Student: How does a binder grip a site where an exposed strand edge and a hydrophobic patch are ringed by arginines and aspartates? The target is 3-methyl-2-oxobutanoate hydroxymethyltransferase from Mycobacteriaceae.

Its sequence: MRVIALDGGARAIIERLSSQPWGCARFLSVAEPRRNAEEQDWVSLLDTDGAVSSLAEELAAADVVVMVATTGGDAAAASIIGAASTVRAIMTAGVVVREGAAASQTVAVLRPLARVLVVSGHEEDVSDLLSALRA

The starting 93-residue minibinder: QEPIEIEEYEVEEAEEGIEELIEEEEEEGEDYLIFWQYDPKKGTPHVFNFPLEKVRNNLPKLFRVVFDLALESQKNKSKVYTKKEILEAFYNQ

Computed backbone of the complex, before any changes:
């Protein structure tokens, strides 16, 4: 399983979750573009130690992809990850954690990419979701 | 043992109807799960909306059931699960 945070709020959530022992989960975050975003047509990932990883290599080892976002989710990254997962026939789920604000824009991006989408004001639901997926 | 509350929401119209459903739930600030299925033979989506407030005491079980069905549906693309099948999976674990 690959768990991919789409924004800084989601990164904080998965970093807290990664302090627990998980049997089959690898936690990643979308790396911020360092240059002009118009020149970015791919996604770089960071692990919890800050090491760079490639989306293609991570998806080659994934049976399930879970995208985690908050209100500020990166729509372009979500679309790239979702498309790459679909081509590989990887089951994709989404979790949107509200941080007090409406998340309708983030939800609209994830809905066509995820077979199952959870939207919740409780970040603890992410832990329950990962457990249900046997992480 | 009391039955859990699972609300089936069928969107007879295309993806536009699903988007309107999501906007309404976001305006209300509710916690929910969407299980999205598309039957290519019928050309219509089947969407199950699970309001999480009503199932908080059984949330890990609900997640387990829905994700197991989603994984099976990924392998068998012609399978579209009904509300009855979801309820049977939930109670027959």
């Amino acid at each position: 399983m690959r768990v991919i945070a789409l924004d800084g709020g989601a990164r904080a959530i998965i970093e807290r979750l990664s302090s627990q022992p998980w049997g089959c989960a690898r936690f990643l975050s979308v790396a911020e573009p360092r240059r002009n975003a118009e020149e970015q047509d791919w996604v770089s990932l960071l692990d919890t130690d800050g090491a760079v990883s490639s989306l293609a290599e991570e998806l080659a080892a994934a049976d399930v992809v879970v995208m985690v976002a908050t209100t500020g989710g990166d729509a372009a990254a979500a679309s790239i990850i979702g498309a790459a997962s679909t081509v590989r026939a990887i089951m994709t789920a989404g979790v949107v954690v509200r941080e007090g604000a409406a998340a309708s824009q983030t939800v609209a991006v994830l809905r066509p990419l995820a077979r199952v989408l959870v939207v919740s004001g409780h970040e603890e639901d992410v832990s329950d979701l990962l457990s249900a997926l046997r992480a | 043992q009391e039955p859990i509350e699972i609300e089936e929401y069928e969107v007879e119209e295309a993806e536009e109807g699903i988007e309107e459903l999501i906007e309404e739930e976001e305006e209300e600030g509710e916690d929910y799960l969407i299980f999205w299925q598309y039957d290519p033979k019928k050309g219509t989506p089947h969407v199950f909306n699970f309001p999480l407030e009503k199932v908080r005491n059984n949330l890990p079980k609900l997640f387990r059931v829905v994700f197991d069905l989603a994984l099976e549906s990924q392998k068998n693309k012609s399978k579209v699960y009904t509300k009855k099948e979801i309820l049977e999976a939930f109670y027959n674990q």

Tutor: It pairs its second strand with that edge, covers the patch with its second helix, and offers carboxylates to the arginines. All structures and binding outcomes here are computed, not measured.

Student: Is the Leu33Val + Leu71Ala mutant a weaker or stronger partner?

Tutor: Far weaker, the prediction says. On the binder's pairing strand, Leu33 touches target Val116 and Val118, while the shorter valine reaches only Val118. On the second helix, alanine loses Leu71's contact with target Met91. Both substitutions remove hydrophobic packing, so either could be responsible.

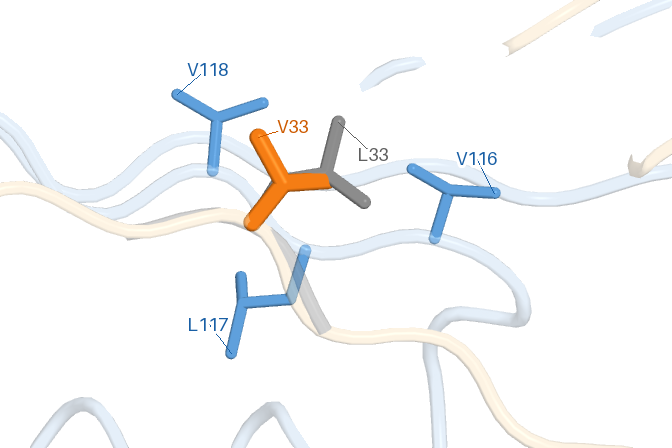
Leu33Val near target Val116, Leu117 and Val118, with the old side chain gray, the new one orange and target residues blue. Each close-up shows one of several predicted models, with close polar atoms joined by dashes; a bond that most other predictions lack is treated as absent in the text.

Student: Would you keep Leu59Tyr + Arg64Tyr or drop it?

Tutor: Drop it; predicted binding suffers. On the second helix, Tyr59 rests against target Asp125, which leucine only grazed. Tyr64 removes a positive charge near target Arg134 and hydrogen-bonds to the Ser131 backbone. These contacts look reasonable and don't explain the loss.

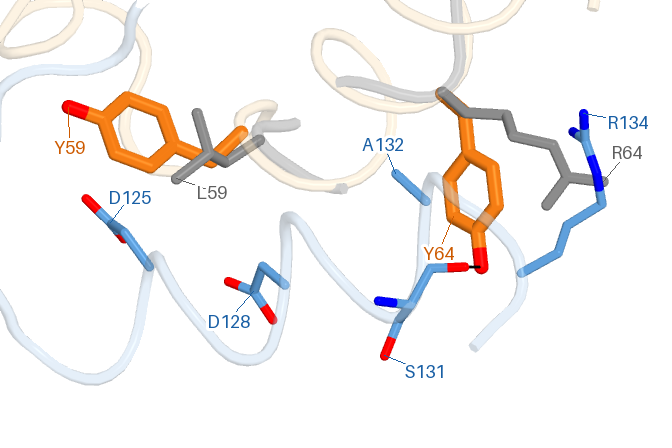
Arg64Tyr and Leu59Tyr with target Asp125, Asp128, Ser131, Ala132 and Arg134.

Student: Will Arg64Gln + Ser73Asp let the binder engage more strongly?

Tutor: No, less strongly in the model. Asp73, on the second helix, turns a hydrogen bond with target Arg115 into a salt bridge, but Gln64 gives up most of arginine's packing against target Ala132 and Arg134. That packing may matter more than the improved charges.

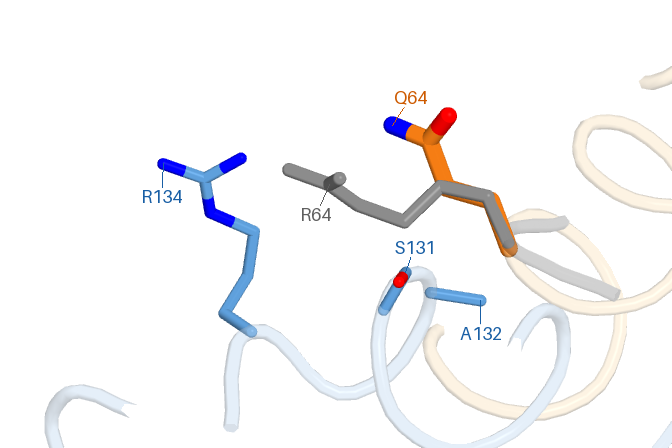
Arg64Gln beside target Ser131, Ala132 and Arg134.

Student: How would you describe the impact of Arg64Trp + Leu71Ile?

Tutor: Negligible, by prediction, so the starting design stays. Ile71 preserves the contact with target Met91, while Trp64 only brushes target Ala132 and Leu133. The binder also shifts, gaining packing along its second helix and losing some along its first, which may balance out.

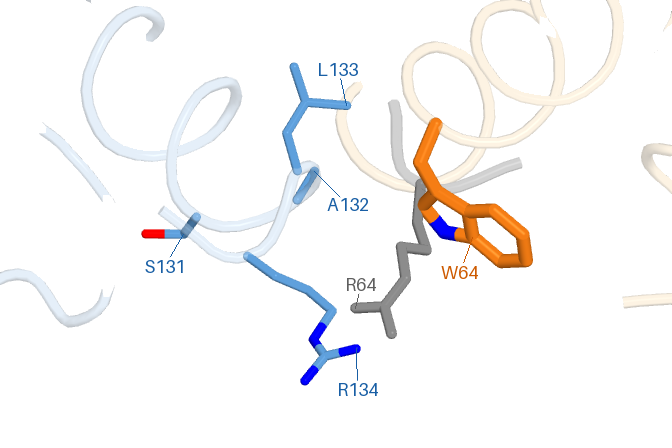
Arg64Trp with target Ser131, Ala132, Leu133 and Arg134.

Student: Rate Ile4Leu + Gln74Phe as positive, negative or null for affinity.

Tutor: Positive, as computed, making this the best design so far. On the second helix, Gln74 touches target Met91 and hydrogen-bonds to Arg115. Phenylalanine gives up the bond but lies against both and extends to target Ala89 and Ile90. Reaching that loop plausibly helps. Binder residue 4 has no lasting contact either way, though its contribution isn't separated.

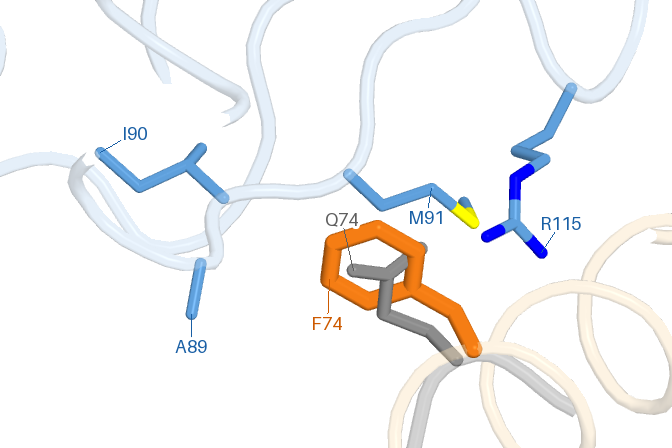
Gln74Phe with target Ala89, Ile90, Met91 and Arg115.

Student: Would adding Trp36Gln + Pro45Ile be a step backward?

Tutor: No, a predicted step forward, and both carry into the best design so far. On the pairing strand, Gln36 keeps the backbone bond to target Arg115, while its amide adds hydrogen bonds to Arg111 and to the backbones of Arg111 and Ala114. An amide both donates and accepts, which may suit this polar spot better than tryptophan. Binder residue 45, on the third strand, makes no steady contact but could act through the fold.

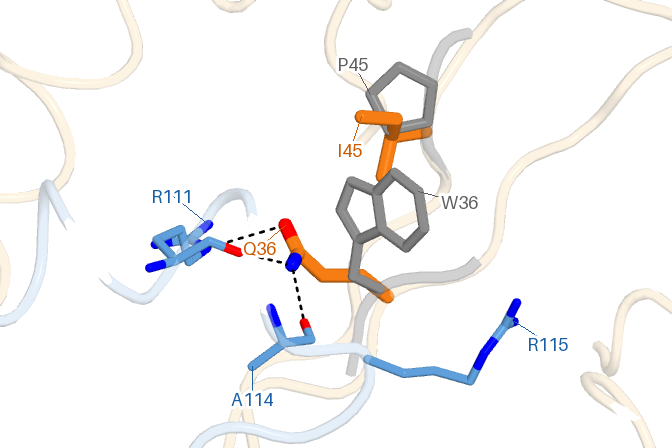
Trp36Gln and Pro45Ile, with target Arg111, Ala114 and Arg115.

Student: Does Glu26Gln + Asp68Ser make that design a weaker or stronger partner?

Tutor: Weaker, it appears from the model. Glu26, on the first helix, forms a salt bridge with target Arg98, bonds to the Ala103 backbone and lies against Ser104 and Val107. Asp68, on the second helix, pairs with target Arg134. Neither neutral replacement holds a contact, so lost charge pairing is a likely cause.

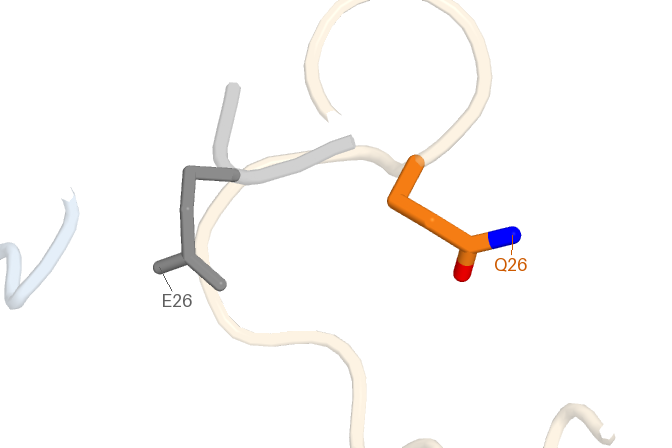
Glu26Gln, with the old binder laid onto the new pose and no target residue close enough to draw.

Student: Keep or drop Glu26Leu + Ala70Val?

Tutor: Drop it; binding is expected to suffer. On the second helix, Val70 adds target Met91 to alanine's contact with Arg115. But Leu26 cannot pair with target Arg98 and finds no stable alternative, and binder Ile22 loses target Val107 and Ala108. The first helix seems to loosen.

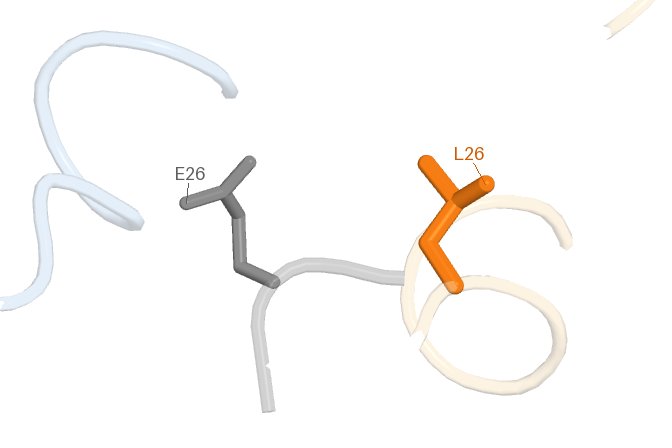
Glu26Leu, with the old binder overlaid on the new pose and no target residue within drawing range.

Student: Will Glu26His + Asp68Phe give a stronger hold?

Tutor: No, a weaker one is predicted. Neither ring settles on the target, and the salt bridges to its Arg98 and Arg134 disappear. Binder Glu19 picks up a bridge to target Arg111, apparently without making up the difference.

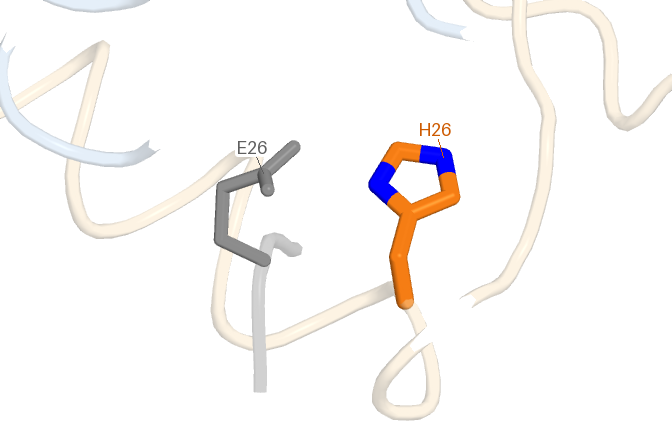
Glu26His, with the old binder superimposed on the new pose and no target residue near enough to show.

Student: What impact does Pro60Lys + Leu71Tyr have?

Tutor: Negligible, the model suggests, and neither is carried forward. On the second helix, Lys60 leans on target Asp128, which proline hardly reached, though without a salt bridge. Tyr71 retains target Met91 and adds Val64. There seems to be room for a ring here, with no clear reward.

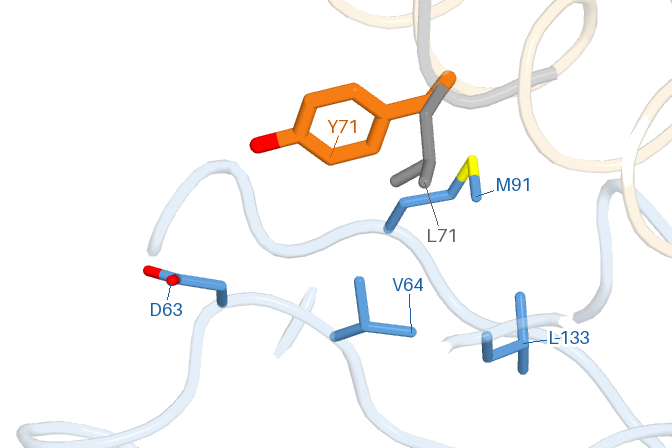
Leu71Tyr with target Asp63, Val64, Met91 and Leu133.

Student: Is Glu26Asp + Ala70Asp positive, negative or null for affinity?

Tutor: Negative, by prediction. Asp26 keeps the bridge to target Arg98 but, being shorter, misses Val107. Asp70 gains a bridge to target Arg115, yet puts a charge against hydrophobic Val116, and binder Phe74 loses its Arg115 contact. Either the shorter reach or the cost of partly burying a carboxylate could explain it.

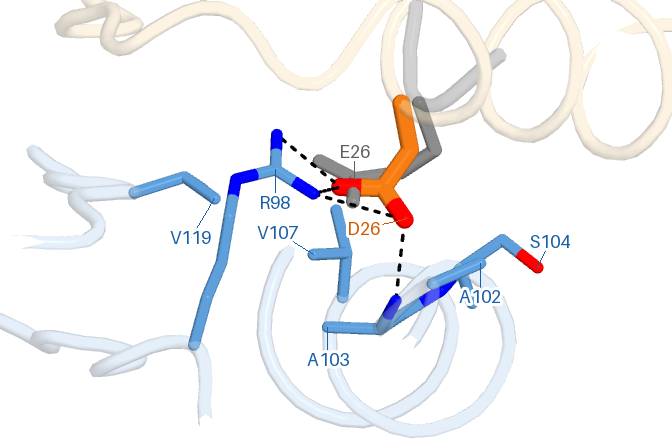
Glu26Asp with target Arg98, Ala103, Ser104 and Val107.

Student: Would Leu52Arg + Phe63Val be a step backward?

Tutor: Yes, modelled binding worsens greatly. Phe63, on the second helix, spans target Val118, Asp125, Asp128 and Leu129, whereas valine reaches just Leu129 and Ala132. In a binder loop, Arg52 gains a salt bridge to target Asp125, which leucine only skimmed. That probably cannot repay the loss of a ring in the hydrophobic patch, although the two effects aren't separated.

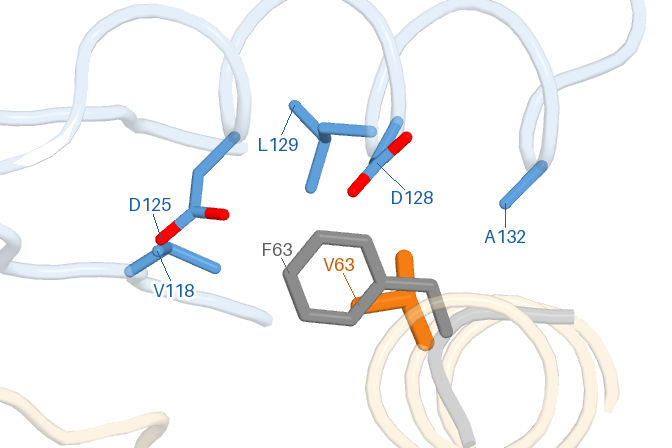
Phe63Val with target Val118, Asp125, Asp128, Leu129 and Ala132.

Student: Is the Arg64Glu + Ser73Met mutant weaker or stronger?

Tutor: Weaker, as computed. Reversing the charge near target Arg134 sounds attractive, but Glu64 forms no bridge. It touches target Ala132 while losing arginine's hydrogen bond to that backbone and its packing against Arg134. Met73 makes fuller contact with target Arg115 than serine does. Since the tryptophan mutant held level, I wouldn't call Arg64 indispensable.

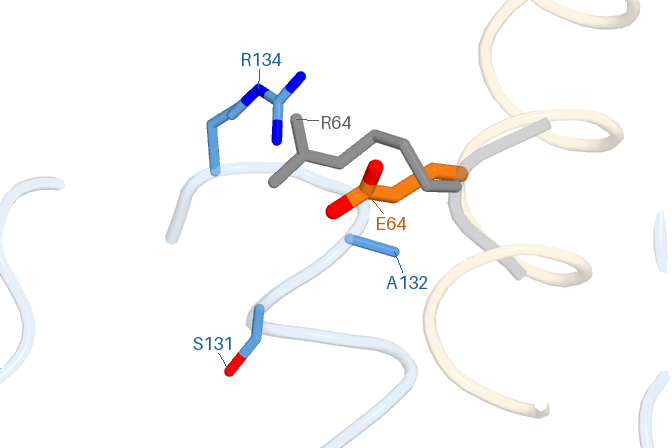
Arg64Glu beside target Ser131, Ala132 and Arg134.

Student: Would you keep Ser73Ala + Phe74Asn?

Tutor: Either way; predicted binding hardly shifts, so the best design so far stands. Binder residue 73 only grazes target Arg115 in both forms. Asn74 loses some of the ring's packing but keeps target Met91 and hydrogen-bonds to the Ala89 backbone. Perhaps reaching that loop matters more than being aromatic.

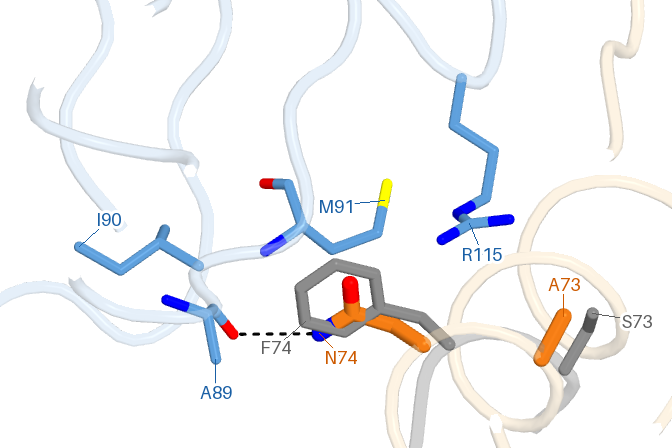
Phe74Asn and Ser73Ala with target Ala89, Ile90, Met91 and Arg115.

Student: Will Asp31Gly + Pro60Ile engage the target more strongly?

Tutor: No, less strongly, the prediction says. Asp31, in the loop before the pairing strand, bridges to target Arg98 and hydrogen-bonds to Ser120 and the Gly121 backbone. Glycine has no side chain for this. Ile60 gains packing against target Asp128 and Ala132, seemingly too little to compensate.

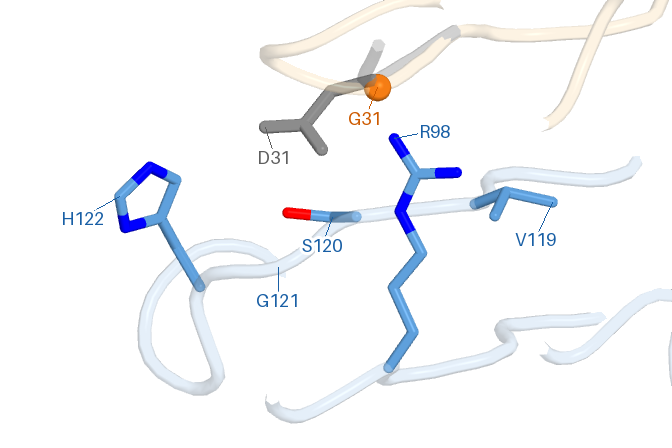
Asp31Gly with target Arg98, Val119, Ser120, Gly121 and His122.

Student: How would you describe the effect of Glu26Gln + Tyr32Ser?

Tutor: Negative, going by the model. Here Gln26 touches target Ser104 and Val107, but again lacks the Arg98 bridge. On the pairing strand, Ser32 keeps the backbone bond to target Val119 while losing tyrosine's packing against it. Both losses may contribute.

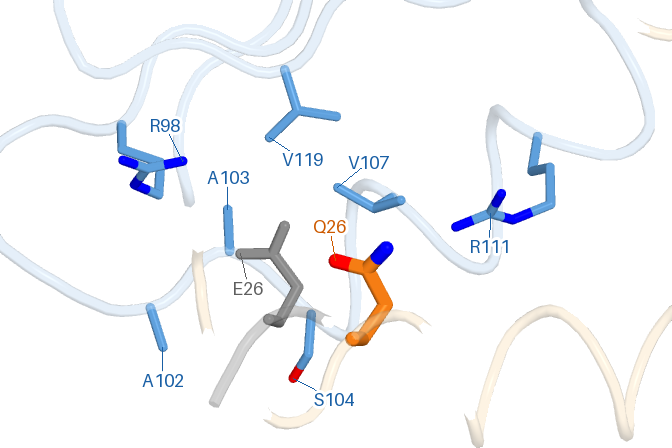
Glu26Gln with target Arg98, Ala103, Ser104, Val107 and Val119.

Student: Which design comes out best overall?

Tutor: The one carrying Ile4Leu + Trp36Gln + Pro45Ile + Gln74Phe. It is predicted to bind far better than the start, with a confidently modelled interface.

Its sequence: QEPLEIEEYEVEEAEEGIEELIEEEEEEGEDYLIFQQYDPKKGTIHVFNFPLEKVRNNLPKLFRVVFDLALESFKNKSKVYTKKEILEAFYNQ

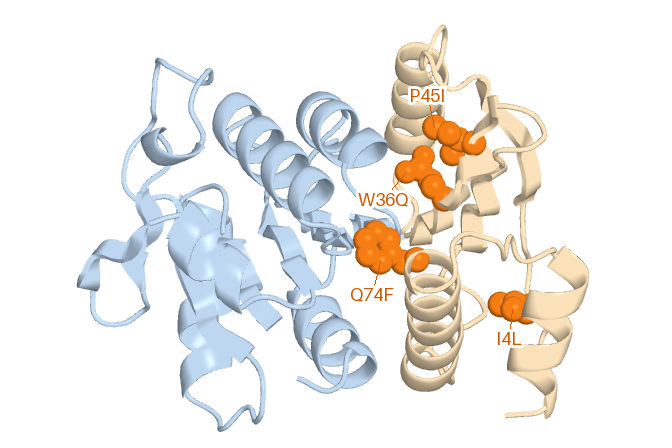
The final complex, with the target pale blue, the binder pale orange and side chains that differ from the start as orange spheres.

Student: So what does this target want from a binder?

Tutor: The substitutions came in pairs, so individual roles are inferred. The predictions favor a strand, binder residues 32 to 36, paired with the backbone of target Arg115, Leu117 and Val119, and ending in an amide that bonds around target Arg111. They favor large hydrophobic side chains at binder positions 33, 63 and 71, alongside the untested Phe67, to cover target Met91, Val116, Val118 and Leu129. Binder residue 74 does well reaching the target's Ala89 loop, by ring or hydrogen bond. Target Arg98 appears best served by carboxylates, from binder Glu26 and Asp31.

They argue against shrinking those hydrophobic residues, replacing those acids, or judging by charge alone. Removing the like charge at binder position 64 brings no predicted gain in any mutant, and those with new salt bridges from positions 52, 70 or 73 all fare worse while losing packing elsewhere.